The target is a glyoxylase of beta-lactamase superfamily II from Caldanaerobius: MKITRYVSSGMLENCYVVEDENNKVCAVIDPGDVIDELIDHINGLNVGYIMLTHGHFDHIGGVQKIKAITSAPVVIHNGDVEMLKDPMLNLSAHVGMDISLKPDIVLNGGELIAVGEITINVVHTPGHTPGSVCYVCDGVMFSGDTIFAQSIGRTDFVGGDSKKIKDSIEMMIKLYPDVMLYPGHGESAMMREFVKNWSTLKLIL

The starting design is a helical minibinder of 82 residues: MRRRASRREFFEAMRRLAELARRNGVNPEDVFALAIRMRAAASSRGLDELIPRIMAGMPEEDQEEFREVVEEMRRLAEEEDQ

Predicted complex (target, then binder):
Amino acid sequence: MKITRYVSSGMLENCYVVEDENNKVCAVIDPGDVIDELIDHINGLNVGYIMLTHGHFDHIGGVQKIKAITSAPVVIHNGDVEMLKDPMLNLSAHVGMDISLKPDIVLNGGELIAVGEITINVVHTPGHTPGSVCYVCDGVMFSGDTIFAQSIGRTDFVGGDSKKIKDSIEMMIKLYPDVMLYPGHGESAMMREFVKNWSTLKLIL
Amino acid sequence: MRRRASRREFFEAMRRLAELARRNGVNPEDVFALAIRMRAAASSRGLDELIPRIMAGMPEEDQEEFREVVEEMRRLAEEEDQ
Repeated sequence: MKITRYVSSGMLENCYVVEDENNKVCAVIDPGDVIDELIDHINGLNVGYIMLTHGHFDHIGGVQKIKAITSAPVVIHNGDVEMLKDPMLNLSAHVGMDISLKPDIVLNGGELIAVGEITINVVHTPGHTPGSVCYVCDGVMFSGDTIFAQSIGRTDFVGGDSKKIKDSIEMMIKLYPDVMLYPGHGESAMMREFVKNWSTLKLIL
Repeated sequence: MRRRASRREFFEAMRRLAELARRNGVNPEDVFALAIRMRAAASSRGLDELIPRIMAGMPEEDQEEFREVVEEMRRLAEEEDQ
């Protein structure tokens, strides 16, 4: 399994390409921007899915272009379907983009998604948004905006819930204490490194 | 028409703040949260707490630019609300 990160210029949002190199198939997670190096990379691959951790504008801004190029299905949790369609809910209206998208595959949490020989587990982790998920595979967690290396996602945007994000984070720490975090913003870190700060972070919720 | 011009200028100012934040290792989402609060006429308490946290690690020159752009954004948000 090969993971490549592409960082948007505006919001410094992380897009990940998760690749089964032997089968030349990948998933694109949270393409927030159209980046030439990303396009060049995926042109040689079968893109099985465009997978969204949540429906905020900075994670979805490249989806239309990537779907047009690849025909890959757009995947999101049921809790963010209305957000994906509504520029006020996905916050794109606040930056003059007015993004509205329809998903192709709607998740409920608990699914297993195959990308070649890679198995991705979908875990519903509400709080940053109602439909926030983490994608977990092979000692790795794509945590979106739920867990960052040294902080957690904001809950003061529409649909956010500080109690739910706390419960989600505590569940993920218990279930996946040894994963490498690949967050929606910033650098990767081990979950055990994040946990060192968690007792303090949860008090400011 | 005036509202559209103010809205465009507001977004451009917000992008300038996000660039300052990025150069200084600050999460741009904090700038976006600030911008949303200004447009929604949210409580000044939220702004008073957020602005110092965003600027804390910046050199003085960047802090001054940040404050100037925030004041511009406030004026533009007020014009849009008119």

The target site offers nonpolar side chains, including Met11, Leu12, Phe57, Val95 and Phe157, alongside the charged Asp58, Asp145 and Arg154. The binder meets it mainly with helices 1 and 2. All structures and outcomes here are computed, and none has been checked by experiment. Each design changes the incumbent, the best binder so far, and is compared with it.

## Design 1

What does F11I+P28H+E29V do to the starting binder? Predicted affinity decreases. Binder Phe11 originally rests on target Val95, Pro28 on target Leu12, and Glu29 near target Asp58 and Asp145. The variant cannot be placed reliably, so lost packing is only a possible cause.

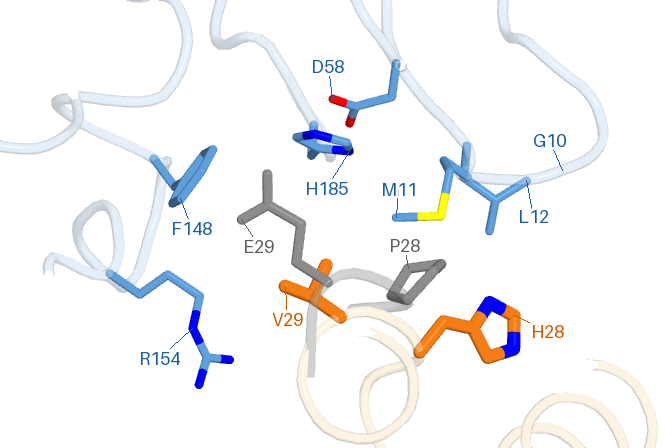
E29V and P28H near target Leu12, Asp58 and His185, with old side chains gray, new ones orange and target residues blue. Only one of the repeated predictions is pictured each time, with dashes for its possible hydrogen bonds; only those that persist from model to model count as bonds in the text.

## Design 2

How does E29Q+I36E fare in helix 2? The calculation disfavors it and finds no dependable arrangement. Glutamine removes a negative charge near the target's aspartates, but glutamate adds one where binder Ile36 lay against target His94 and Phe157. Burying that charge may outweigh any relief.

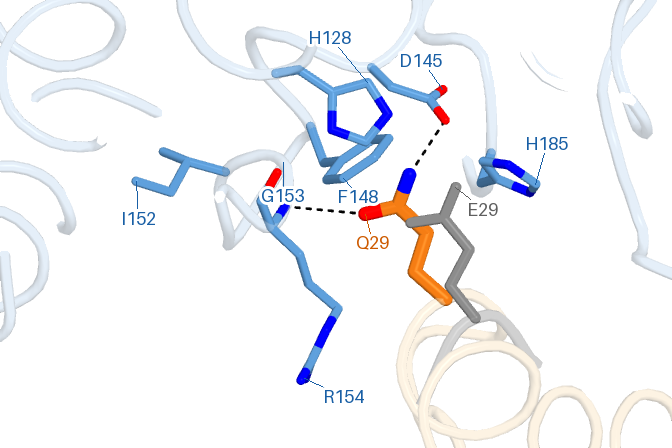
E29Q beside target His128, Asp145 and His185.

## Design 3

What follows from R7E+A33F+L50K, spread over three helices? This is expected to be a weaker binder, and its placement is uncertain. In the incumbent, Arg7 grazes target Gly96, Leu50 makes no lasting contact, and Ala33 fits against target Arg154 and Phe157. Phenylalanine may be too bulky there, though its effect is not isolated.

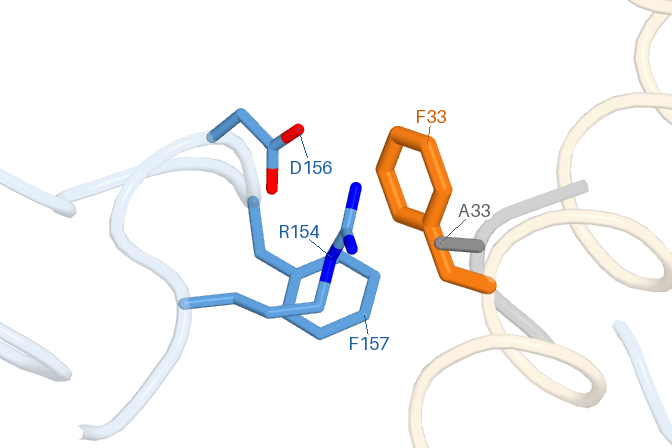
A33F with target Arg154, Asp156 and Phe157.

## Design 4

Does N27D+F32T shift the prediction? Predicted affinity stays about level, and the starting design remains the incumbent. Binder position 27 loses its faint contacts. Thr32 keeps Phe32's contacts with target Phe57 and Phe157 but misses Met11 and Leu91.

Gains in helix 1 may compensate: binder Arg7 pairs with target Asp98, while binder Phe11 and Met14 reach target Met97 and Phe57, respectively.

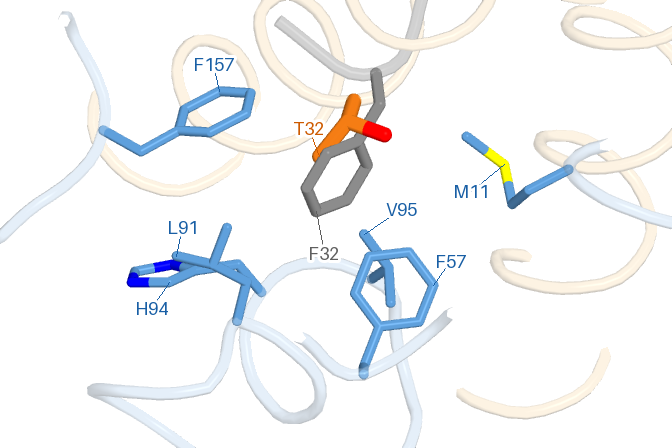
F32T among target Met11, Phe57, Leu91 and Phe157.

## Design 5

What comes of A18V in helix 1? Predicted affinity increases, and this becomes the incumbent. Binder Ala18 only brushes target Gly10, whereas valine settles against target Met11 and Leu12. Its added methyl groups probably fill space beside these nonpolar side chains.

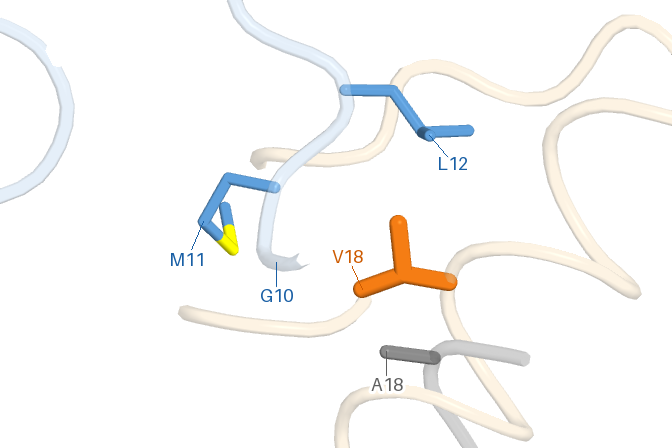
A18V facing target Gly10, Met11 and Leu12.

## Design 6

How does the start of helix 2 take N27E+P28L+D30Q? The calculation strongly disfavors it, yielding no trustworthy complex. Binder Asn27 had only light contacts, but Pro28 lay on target Met11 and Asp30 formed a salt bridge with target Arg154. Losing the rigid proline or the charge pair could each be costly.

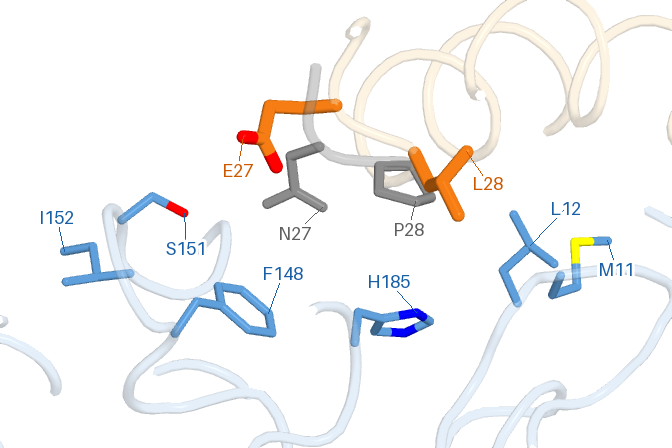
P28L and N27E near target Met11, Phe148 and His185.

## Design 7

What happens with F11D in helix 1? Predicted affinity decreases sharply, and no clear binding mode emerges. Binder Phe11 covered target Val95. A short, charged aspartate prefers water and is probably a poor replacement for an aromatic ring on this surface.

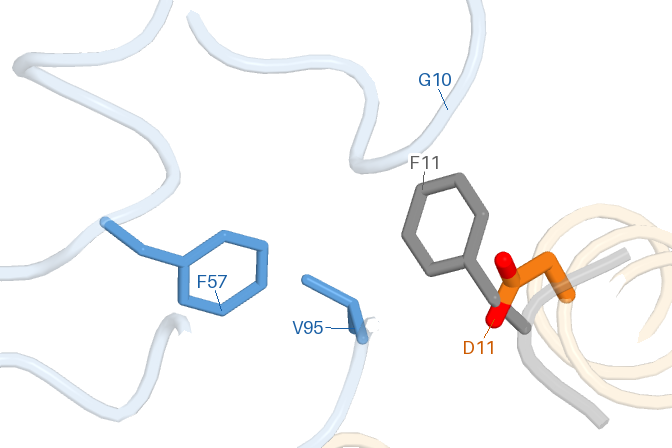
F11D with target Gly10, Phe57 and Val95.

## Design 8

Does V18Q help or hurt? A weaker binder is expected. Gln18 still meets target Met11 but loses valine's contact with Leu12, suggesting that a flexible polar side chain fits this patch less well.

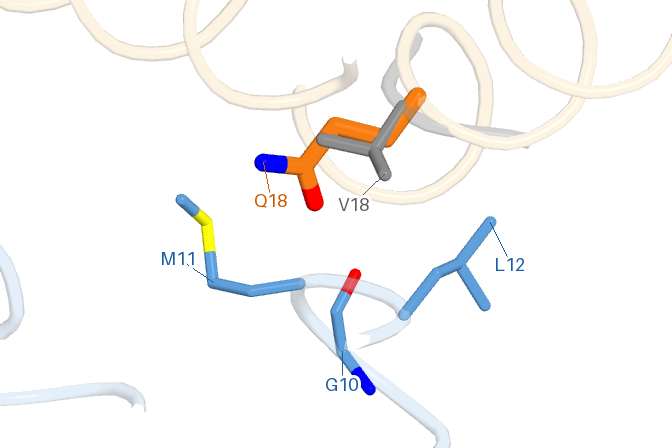
V18Q beside target Gly10, Met11 and Leu12.

## Design 9

And what about V18S? It is disfavored by the calculation, so Val18 stays. The small, polar serine only skims target Gly10, Met11 and Leu12. Binder Arg7 gains a hydrogen bond to the backbone of target Ala93, and binder Met14 reaches target Val95, but these apparently do not replace valine's packing.

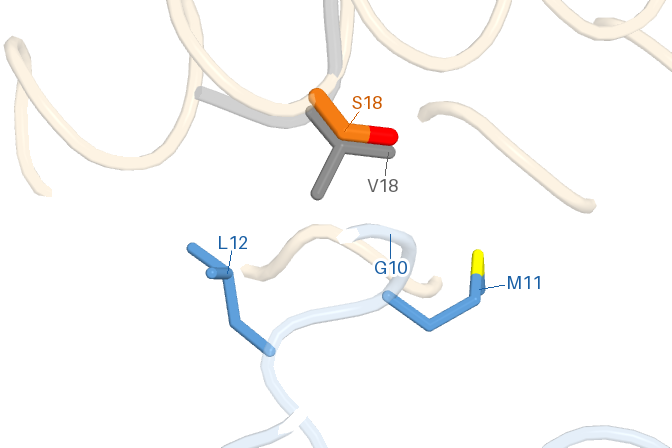
V18S next to target Gly10, Met11 and Leu12.

## Design 10

Where does E29K+F32E in helix 2 lead? It brings a large decrease in predicted affinity, with the binder's position unresolved. In the incumbent, Glu29 hydrogen-bonds to target His128 near Asp145 and Arg154, and Phe32 nestles among target Met11, Phe57, Leu91, His94, Val95 and Phe157. Lysine might repel Arg154, and this largely nonpolar pocket may tolerate threonine more readily than a charge.

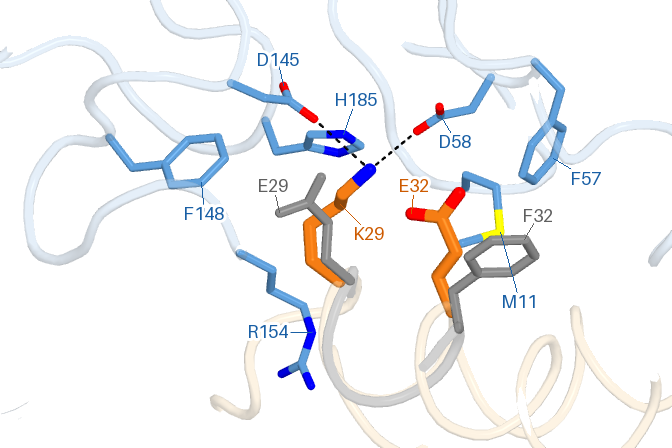
E29K and F32E among target Phe57, Asp145 and Arg154.

## Design 11

How does F11I+P28N compare? It is expected to be a much weaker binder. The changes remove the rings lying on target Val95 and Met11, respectively. With no reliable model of the new contacts, either or both could be responsible.

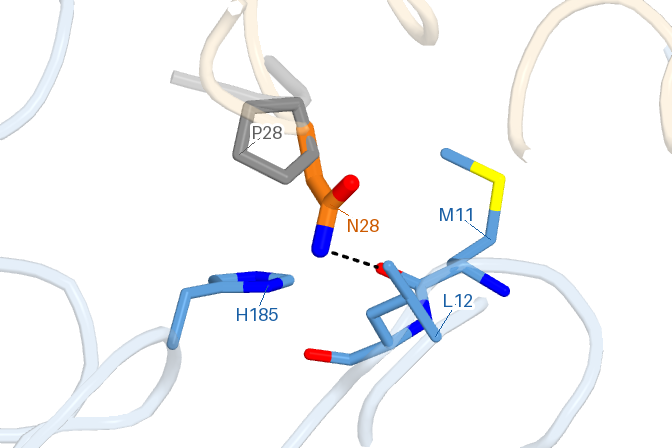
P28N near target Met11, Leu12 and His185.

## Design 12

What does N27M do in the loop before helix 2? The calculation favors it, and Met27 joins Val18 in the incumbent. Asparagine hardly reached target Phe148, Ser151 and Ile152, while methionine lies against target Phe148 and His185. A long, pliable nonpolar chain plausibly suits these rings.

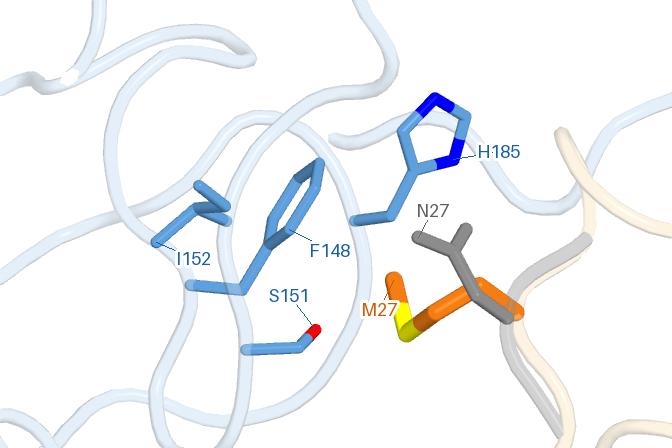
N27M with target Phe148, Ser151, Ile152 and His185.

## Design 13

What is the effect of R15K+E19K+E29N? Predicted affinity increases, and all three changes carry forward. In binder helix 1, Lys15 keeps target Gly10 but loses Ser9, and position 19 trades a glancing contact with target Leu12 for one with Ser9.

Binder Asn29 gives up glutamate's hydrogen bond to target His128 and forms one with Asp145, previously a like-charged neighbor. Binder Arg39 also gains a hydrogen bond to target His94. Relieved repulsion is a reasonable explanation, but no single change can take the credit.

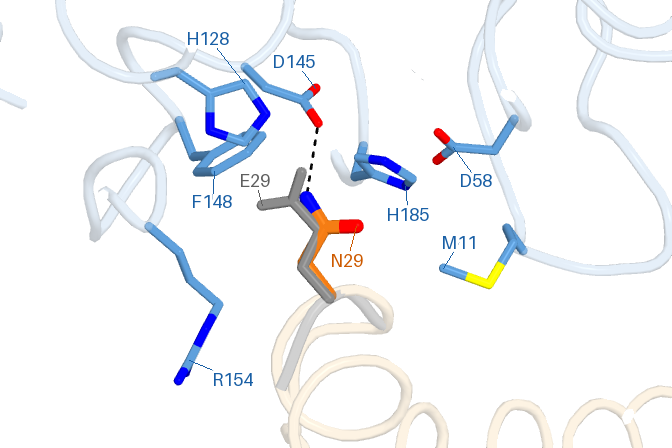
E29N beside target His128, Asp145 and Arg154.

## Design 14

How does the loop respond to M27V? Predicted affinity decreases, so Met27 is kept. Valine still touches target Phe148 and His185. Elsewhere, binder Arg22 pairs with target Glu187 but also nears the like-charged target Arg5. These contacts do not clearly explain the loss.

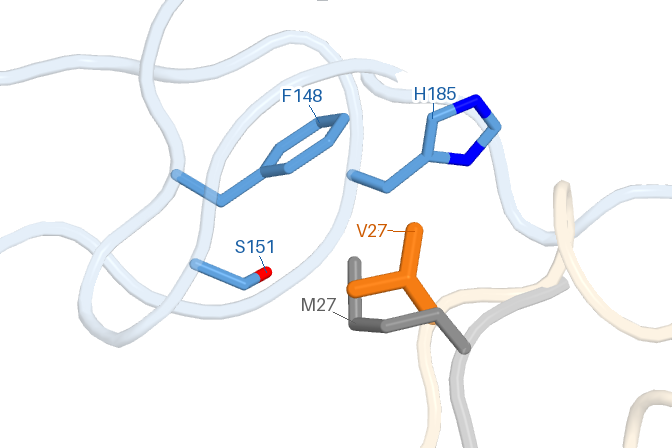
M27V facing target Phe148, Ser151 and His185.

## Design 15

What does M14L+V26I bring? A stronger binder is expected, and both changes enter the incumbent. In helix 1, Leu14 presses on target Met11, which methionine scarcely reached, and binder Phe11 gains contacts with target Met11 and Met97. Loop position 26 has no persistent target contact before or after. Tighter helix 1 packing may explain the gain, though Ile26 could help indirectly.

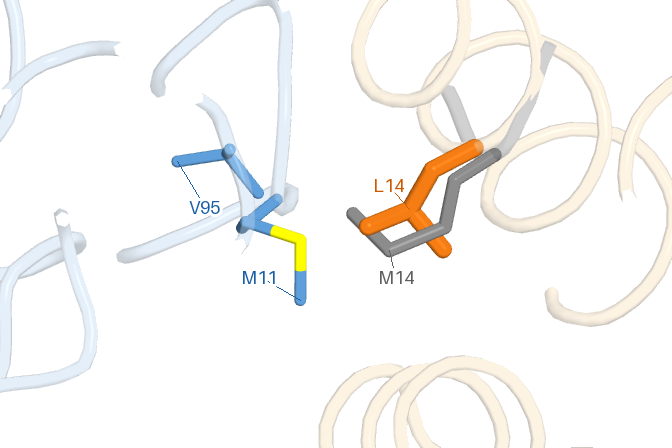
M14L with target Met11 and Val95.

## Design 16

Does F11Y make a difference? Predicted affinity is essentially unchanged, and the incumbent keeps Phe11. Tyrosine retains contacts with target Met11, Phe57 and Val95 while losing Met97, so the shared aromatic ring probably does most of the work.

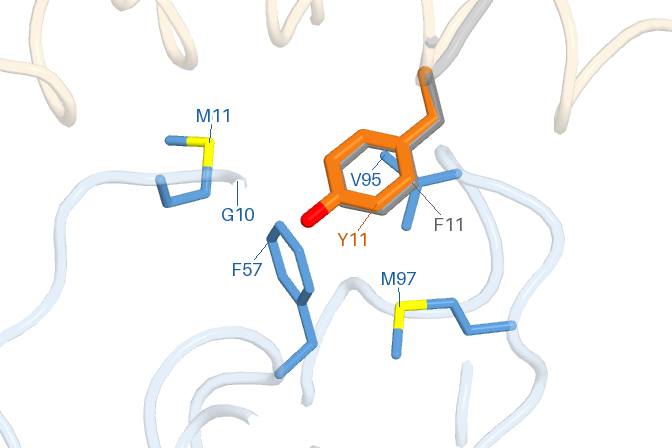
F11Y among target Met11, Phe57, Val95 and Met97.

## What this target wants

The best design carries M14L+R15K+A18V+E19K+V26I+N27M+E29N. Its interface is modelled with confidence, and it is expected to be a far stronger binder than the start.

Its sequence is: MRRRASRREFFEALKRLVKLARRNGIMPNDVFALAIRMRAAASSRGLDELIPRIMAGMPEEDQEEFREVVEEMRRLAEEEDQ

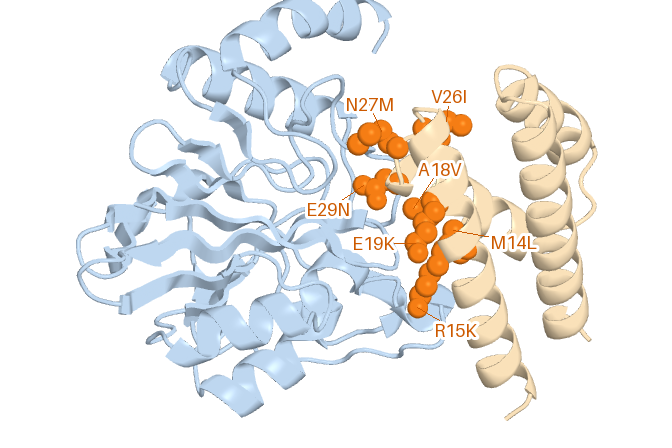
The final complex, with the target pale blue, the binder pale orange and side chains that differ from the start as orange spheres.

The predictions favor broad nonpolar packing around target Met11, Leu12, Phe57 and Val95. On binder helix 1, that means an aromatic ring at 11, valine at 18 and possibly leucine at 14. In the binder's loop, Met27 is preferred over asparagine or valine against target Phe148 and His185.

On binder helix 2, Pro28 meets target Met11, while Phe32, Ala33 and Ile36 gather around target Phe157, although the ring at 32 may be dispensable. Binder Asn29 offers a neutral hydrogen-bond donor to target Asp145, and binder Asp30 balances target Arg154. Binder Arg4 and Arg7 pair with target Asp98, and Arg39 bonds to target His94.

The predictions argue against aspartate at binder position 11 and polar side chains at 18. More tentatively, because these changes come only in combinations, they discourage acids at 32 or 36, bulk at 33, and replacing Pro28 or Asp30.